# Editing a minibinder against UPF0102 protein GYB67_16230

The starting design is a 79-residue minibinder that rests two helices against its target, UPF0102 protein GYB67_16230 from Chloroflexota. All structures and binding outcomes here come from computation, not measurement.

Target sequence: MSTQTTGQIGERLARQHLRSQGYQILATNWRCAEGELDIVARQAETIVFVEVRARRAPTTESALVSIDPRKQEQLAKLAYLYLDAHDLDSAAWRIDVIAVAIPRAGAAIVEQVVNALDW

Starting design: MELSEEEKERLEKAERLGKRMAFIAYKKGIKPSGIAEEAKKIIRETEDLEEIVERLLDLAREALGLGEEEVRKLRKIVE

In silico complex, binder last:
Amino acid sequence: MSTQTTGQIGERLARQHLRSQGYQILATNWRCAEGELDIVARQAETIVFVEVRARRAPTTESALVSIDPRKQEQLAKLAYLYLDAHDLDSAAWRIDVIAVAIPRAGAAIVEQVVNALDW
Amino acid sequence: MELSEEEKERLEKAERLGKRMAFIAYKKGIKPSGIAEEAKKIIRETEDLEEIVERLLDLAREALGLGEEEVRKLRKIVE
């Protein structure tokens, strides 16, 4: 893969970030009929669903703008589907956002917002 | 101003119960966001965890149609 989209770069950087923080990656781009979850991870006993938002920008500000209610509802539904499919209906879980800013020059900036979305 | 660690743990238990109820709604074909919104309202507006639990279980009976055996299982989430 010699060329990557902004989204692909963002997801790679998000996975690297999560691993560096001690998370275990359980799935990437988990797909079902209702849509796709970017990253499913585990922190200790908690299942963490991560929505990755990447932008070509100097800061993460634009990537951290609130997600509209329809997308938030979709993410919660996808979380339920994942938990059901893996017999994890008793697990603690949450939804995080990882924002990735890719400036014209310099290193990308990665920010994780824990428990960023409602259930 | 700030919640104690014990208060945070109690609220996390209440939220876990609400999340499980929304999951049950999903499995029954009931819109989970409606259950979630009602559960969050109860959690925000009520100070006492035991009262939160009772109100959430009432919601489970009324909105999800759960019988007493199912309700007993839900109660164990916060015990």

On the binder's first helix, K19 hydrogen-bonds to the backbone of target W93, and R20 to that of target D89 and S90. Binder F23 and Y26 lie against target Y80, while K27 forms a salt bridge with target D84. On the second helix, P32 meets target Y80, A36 and K40 touch target W119, and K40 also pairs with target D118.

Each step edits the current lead, the best binder so far.

## Step 1: K27E

What does reversing the charge at position 27 do?

Result: K27E ranks worse and is dropped. The lysine pairs with target D84, whereas the variant cannot be placed reliably. Glutamate is probably repelled by this acidic patch.

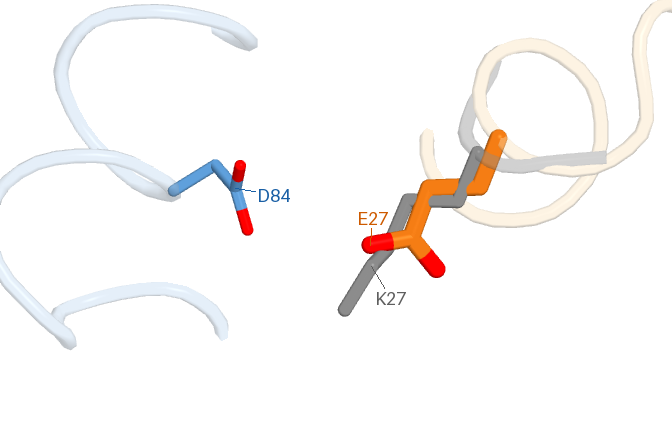
K27E beside target D84, with the old side chain gray, the new one orange and the target blue. In every panel, a dashed line is a polar contact in that particular model; some don't hold up in repeat predictions, and the text doesn't count them.

## Step 2: P32A and A36R

How do these second-helix edits fare?

Result: P32A with A36R is predicted to be neutral, so the current lead stays. Alanine keeps proline's contact with target Y80. R36 still touches target W119, adding a hydrogen bond to its backbone and a salt bridge to target E73. Extra contacts need not improve a design.

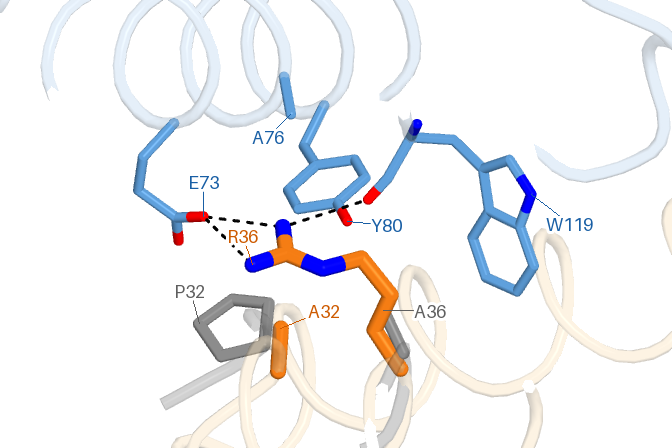
A36R and P32A with target E73, A76, Y80 and W119.

## Step 3: E15Q and A22R

What happens when two marginal contacts change?

Result: E15Q with A22R underperforms in silico and is discarded. Binder E15 only grazes target W119, as A22 does target Y80, and the variant has no dependable pose. Arginine may crowd the interface, but neither edit is isolated.

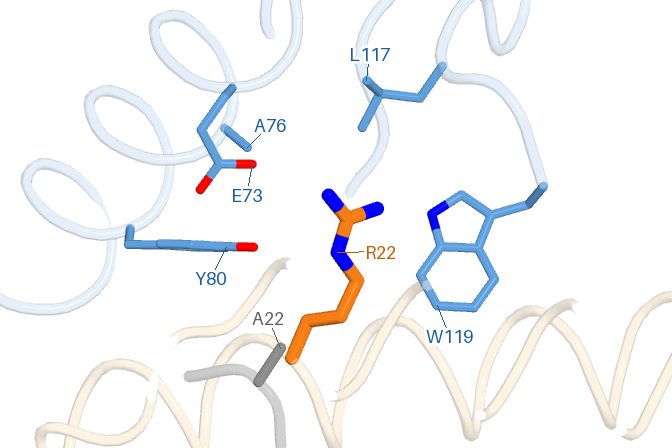
A22R with target E73, A76, Y80, L117 and W119.

## Step 4: K19E

How does an acid fare at position 19?

Result: K19E ranks far worse and is rejected. Lysine bonds to the backbone of target W93 and lies against target W119; with glutamate, no convincing complex emerges. A likely reason is that glutamate cannot donate a hydrogen bond to a backbone carbonyl.

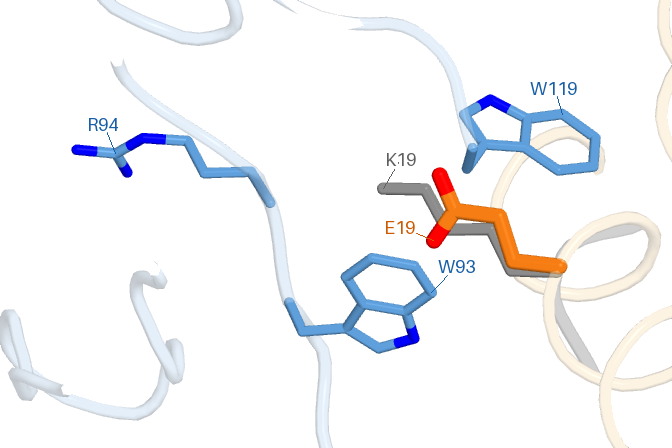
K19E, laid onto the earlier design's pose, with target W93, R94 and W119.

## Step 5: E15K

What follows from the opposite swap at position 15?

Result: E15K is predicted to be beneficial and becomes the current lead. Where glutamate hardly reaches target W119, lysine packs against it and bonds to its backbone. That residue ends the target chain, so its terminal carboxylate may favor a positive neighbor. Binder K40 meanwhile trades its salt bridge with target D118 for a backbone bond to target L117.

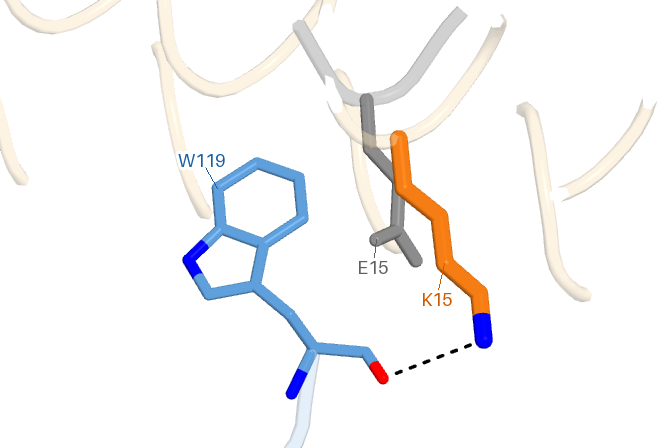
E15K beside target W119.

## Step 6: R20E and Y26F

What comes of reversing one charge and removing a hydroxyl?

Result: R20E with Y26F is predicted to be strongly deleterious and is set aside. F26 keeps tyrosine's contacts with target Y80, L81 and D84. However, E20 loses arginine's backbone bonds to target D89 and S90, and binder K27 loses its bridge to target D84. These polar losses together may explain the fall in this background.

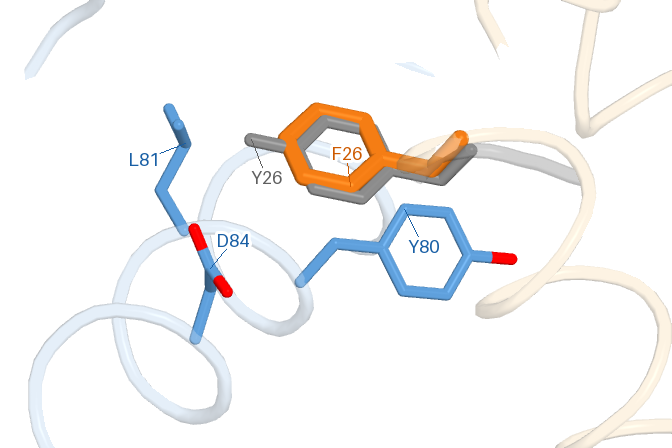
Y26F with target Y80, L81 and D84.

## Step 7: L11R and A22F

How do two larger first-helix side chains fare?

Result: L11R with A22F ranks far worse, leaving the current lead in place. Binder L11 has no stable target contact, A22 just brushes target Y80, and the variant's placement is uncertain. Bulk at 22 is a plausible cause, though L11R could also disturb the binder's fold.

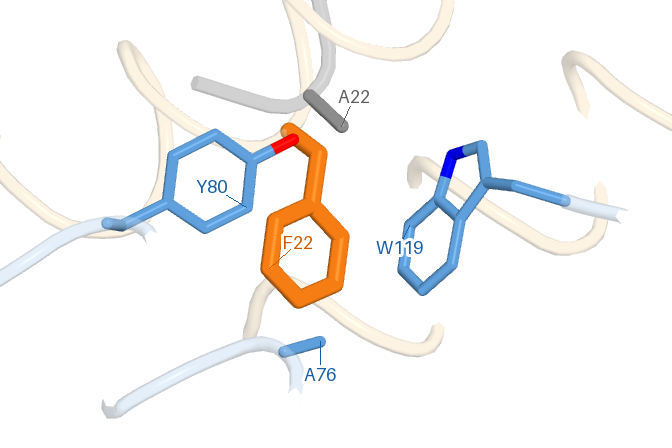
A22F with target A76, Y80 and W119.

## Step 8: K15E and K40S

What if both lysines are replaced?

Result: K15E with K40S ranks worse, so the lysines stay. Binder K15 and K40 bond to the backbones of target W119 and L117, respectively, while their replacements only skim the target. Losing reach and positive charge near the target's terminus probably matters.

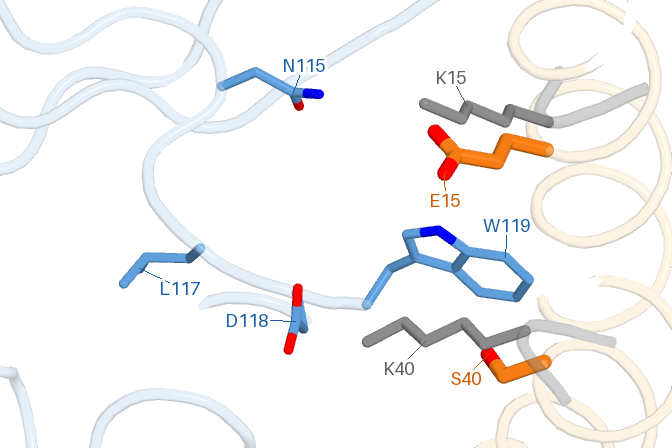
K40S and K15E with target N115, L117, D118 and W119.

## Step 9: R16H and Y26F

How does Y26F do with a different partner?

Result: R16H with Y26F outperforms the current lead in silico, and both edits carry forward. H16 keeps arginine's packing against target A92 but lacks its backbone bond to target S90. F26 retains target Y80 and L81 while losing D84. These contacts do not explain the gain.

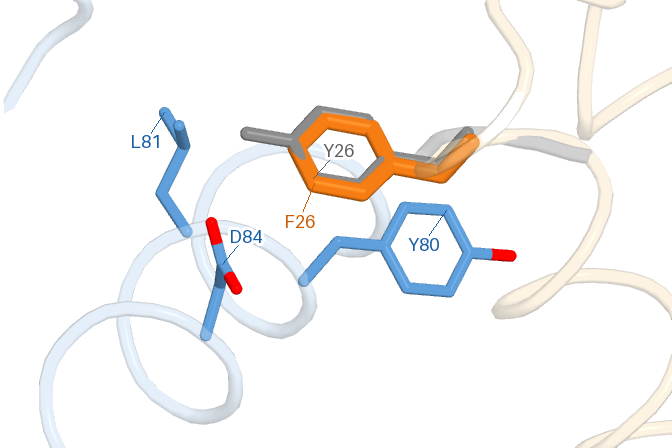
Y26F with target Y80, L81 and D84.

## Step 10: A22K and I43S

What happens when two nonpolar residues turn polar?

Result: A22K with I43S underperforms heavily in silico and is dropped. Beforehand, binder I43 rests on target W119 and A22 sits near target Y80; afterward, no reliable pose is found. Crowding at 22, lost hydrophobic contact at 43, or both could be responsible.

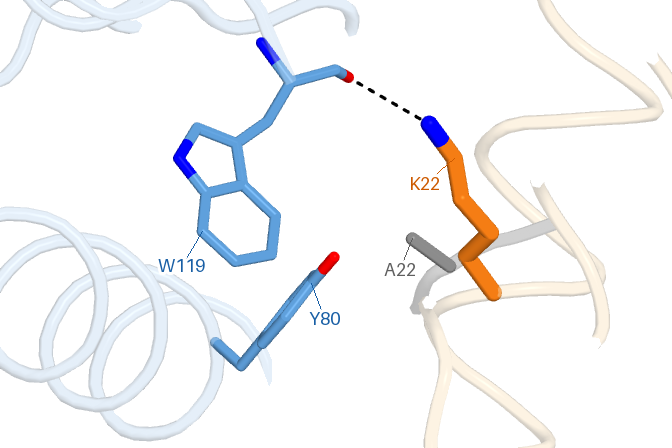
A22K with target Y80 and W119.

## Step 11: F23V

How does valine compare with a ring at position 23?

Result: F23V is predicted to be deleterious and is not kept. Phenylalanine spans target Y80, L83, D84 and D89. Valine gives up target L83 and D84 while picking up W93, and binder S33 loses a hydrogen bond to target E73. New contacts from binder K19 and K27 apparently cannot offset the reduced coverage of the target helix.

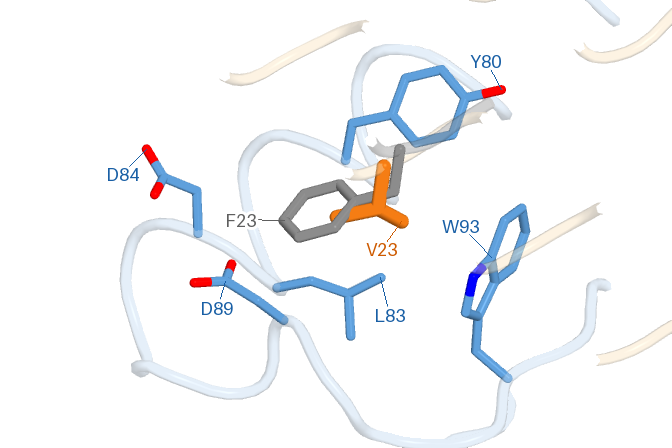
F23V with target Y80, L83, D84, D89 and W93.

## Step 12: K27I and K40L

What do hydrophobic replacements for these lysines do?

Result: K27I with K40L ranks far worse and is discarded. In the current lead, K27 bridges to target D84 and D89, and K40 bonds to the backbone of target L117. Neither new side chain can make such bonds, which may be why the variant lacks a credible pose.

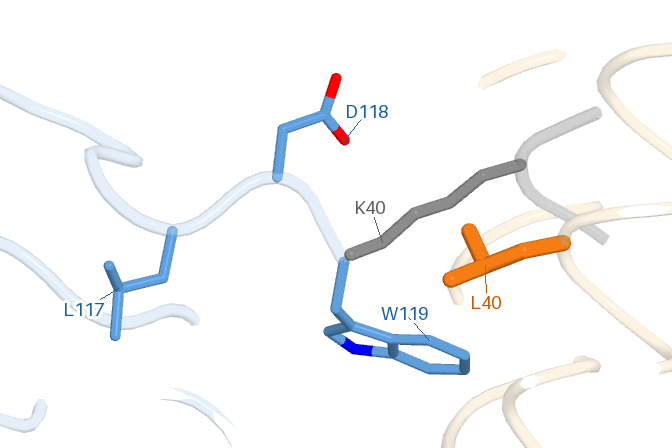
K40L with target L117, D118 and W119.

## Step 13: A22K and K31R

How does A22K fare alongside a loop edit?

Result: A22K with K31R is predicted to be strongly deleterious and is rejected. Binder A22 and K31 make only glancing contact with target Y80 and E73, respectively, and the variant cannot be positioned with confidence. Because K31R preserves charge, suspicion falls mainly on A22K.

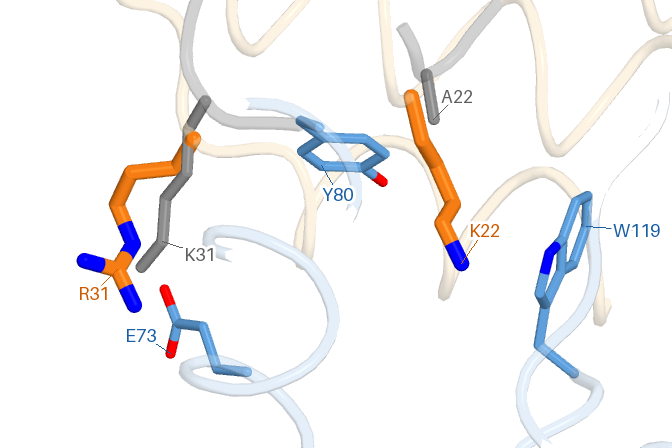
A22K and K31R with target E73, Y80 and W119.

## Step 14: A22Y

What does tyrosine alone do at position 22?

Result: A22Y ranks far worse, so alanine stays. Its light touch on target Y80 gives way to an uncertain pose. This isolated edit agrees with every earlier enlargement here, suggesting that the position has little spare room.

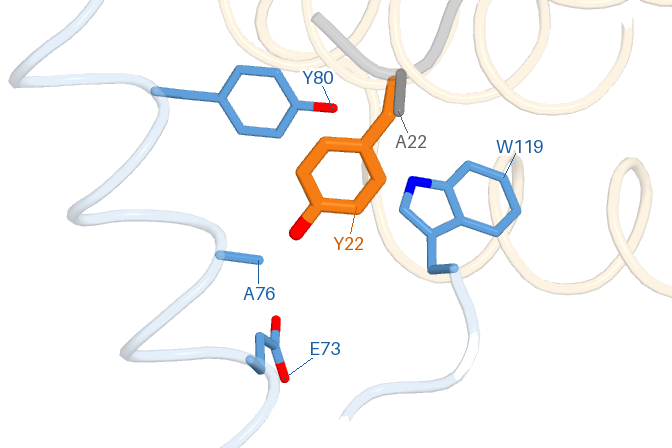
A22Y with target E73, A76, Y80 and W119.

## Step 15: A36I and I43R

What comes of enlarging two neighbors of target W119?

Result: A36I with I43R underperforms by a wide margin in silico and is dropped. I36 still touches target W119, while R43 exchanges packing for a bond to its backbone. Binder K40 regains its bridge to target D118, but K15 loses target W119 and S33 loses target E73. The larger residues may displace K15 from the terminus.

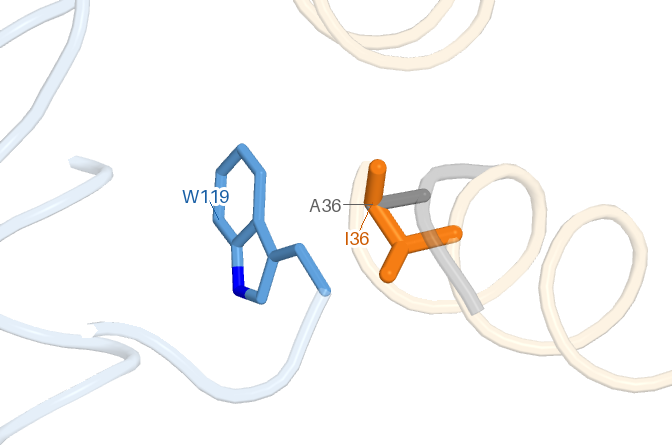
A36I beside target W119.

## Step 16: R20E and I35V

How does R20E fare with a second-helix edit?

Result: R20E with I35V ranks better and becomes the current lead. E20, like arginine, touches target S90 and bonds to its backbone; neither residue at 35 contacts the target steadily. Binder H16 gains backbone bonds to target S90 and A91, although F23 loses target D89 and K27 its bridge to target D84. Having histidine at 16 may explain the contrast with step 6, but I35V could also contribute.

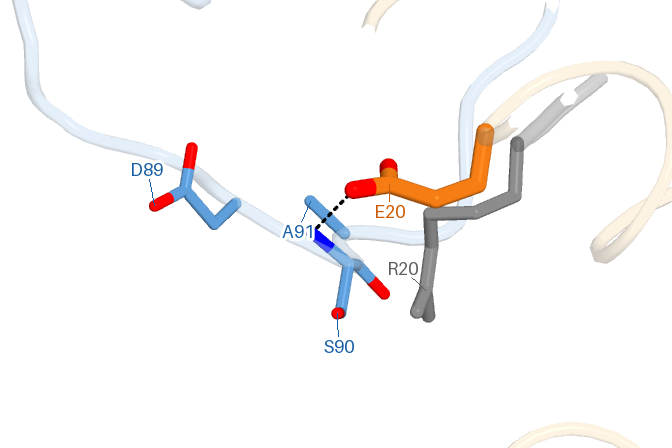
R20E with target D89, S90 and A91.

## Step 17: F23Y

What does adding a hydroxyl at position 23 do?

Result: F23Y ranks worse and is not adopted. Tyrosine keeps phenylalanine's packing and adds hydrogen bonds to target D89 and the backbone of target D84, while binder H16 loses its bond to target A92. That loss, or the cost of stripping water from the hydroxyl, may outweigh the additions.

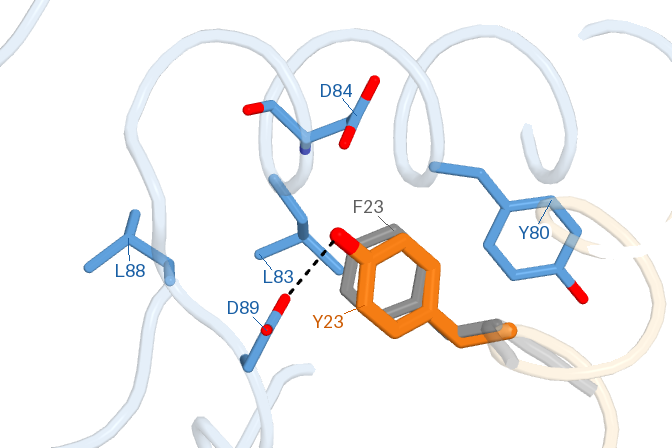
F23Y with target Y80, L83, D84, L88 and D89.

## The final design and what the target wants

The best design comes from step 16. It carries E15K, R16H, R20E, Y26F and I35V, ranks far better than the start, and has a confidently predicted interface.

Final design: MELSEEEKERLEKAKHLGKEMAFIAFKKGIKPSGVAEEAKKIIRETEDLEEIVERLLDLAREALGLGEEEVRKLRKIVE

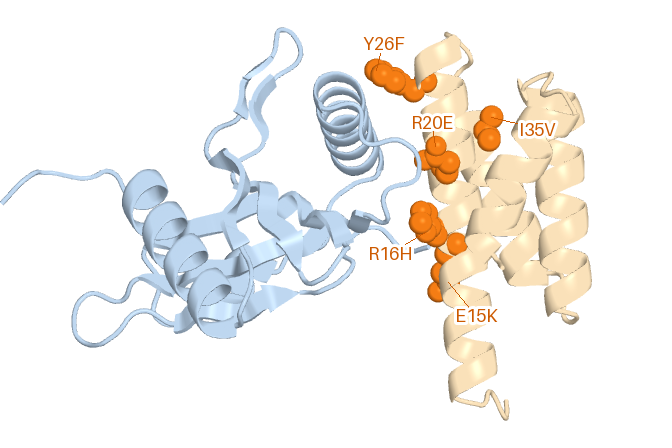
The final complex, with the target pale blue, the binder pale orange and side chains that differ from the start as orange spheres.

The predictions favor surrounding target W119 with binder lysines at 15, 19 and 40 and nonpolar A36, A39 and I43. Against the target helix bearing Y80, they favor phenylalanine at 23 over valine or tyrosine, with an aromatic ring at 26 and lysine at 27 facing the nearby acids. Along target S90 to A92, they favor backbone hydrogen bonding from binder H16 and E20, though E20 depends on its context.

The predictions argue against enlarging binder A22, placing acids at 15, 19 or 27, and replacing K27 and K40 together with hydrophobic residues. They also caution against adding hydrogen bonds at the expense of established contacts.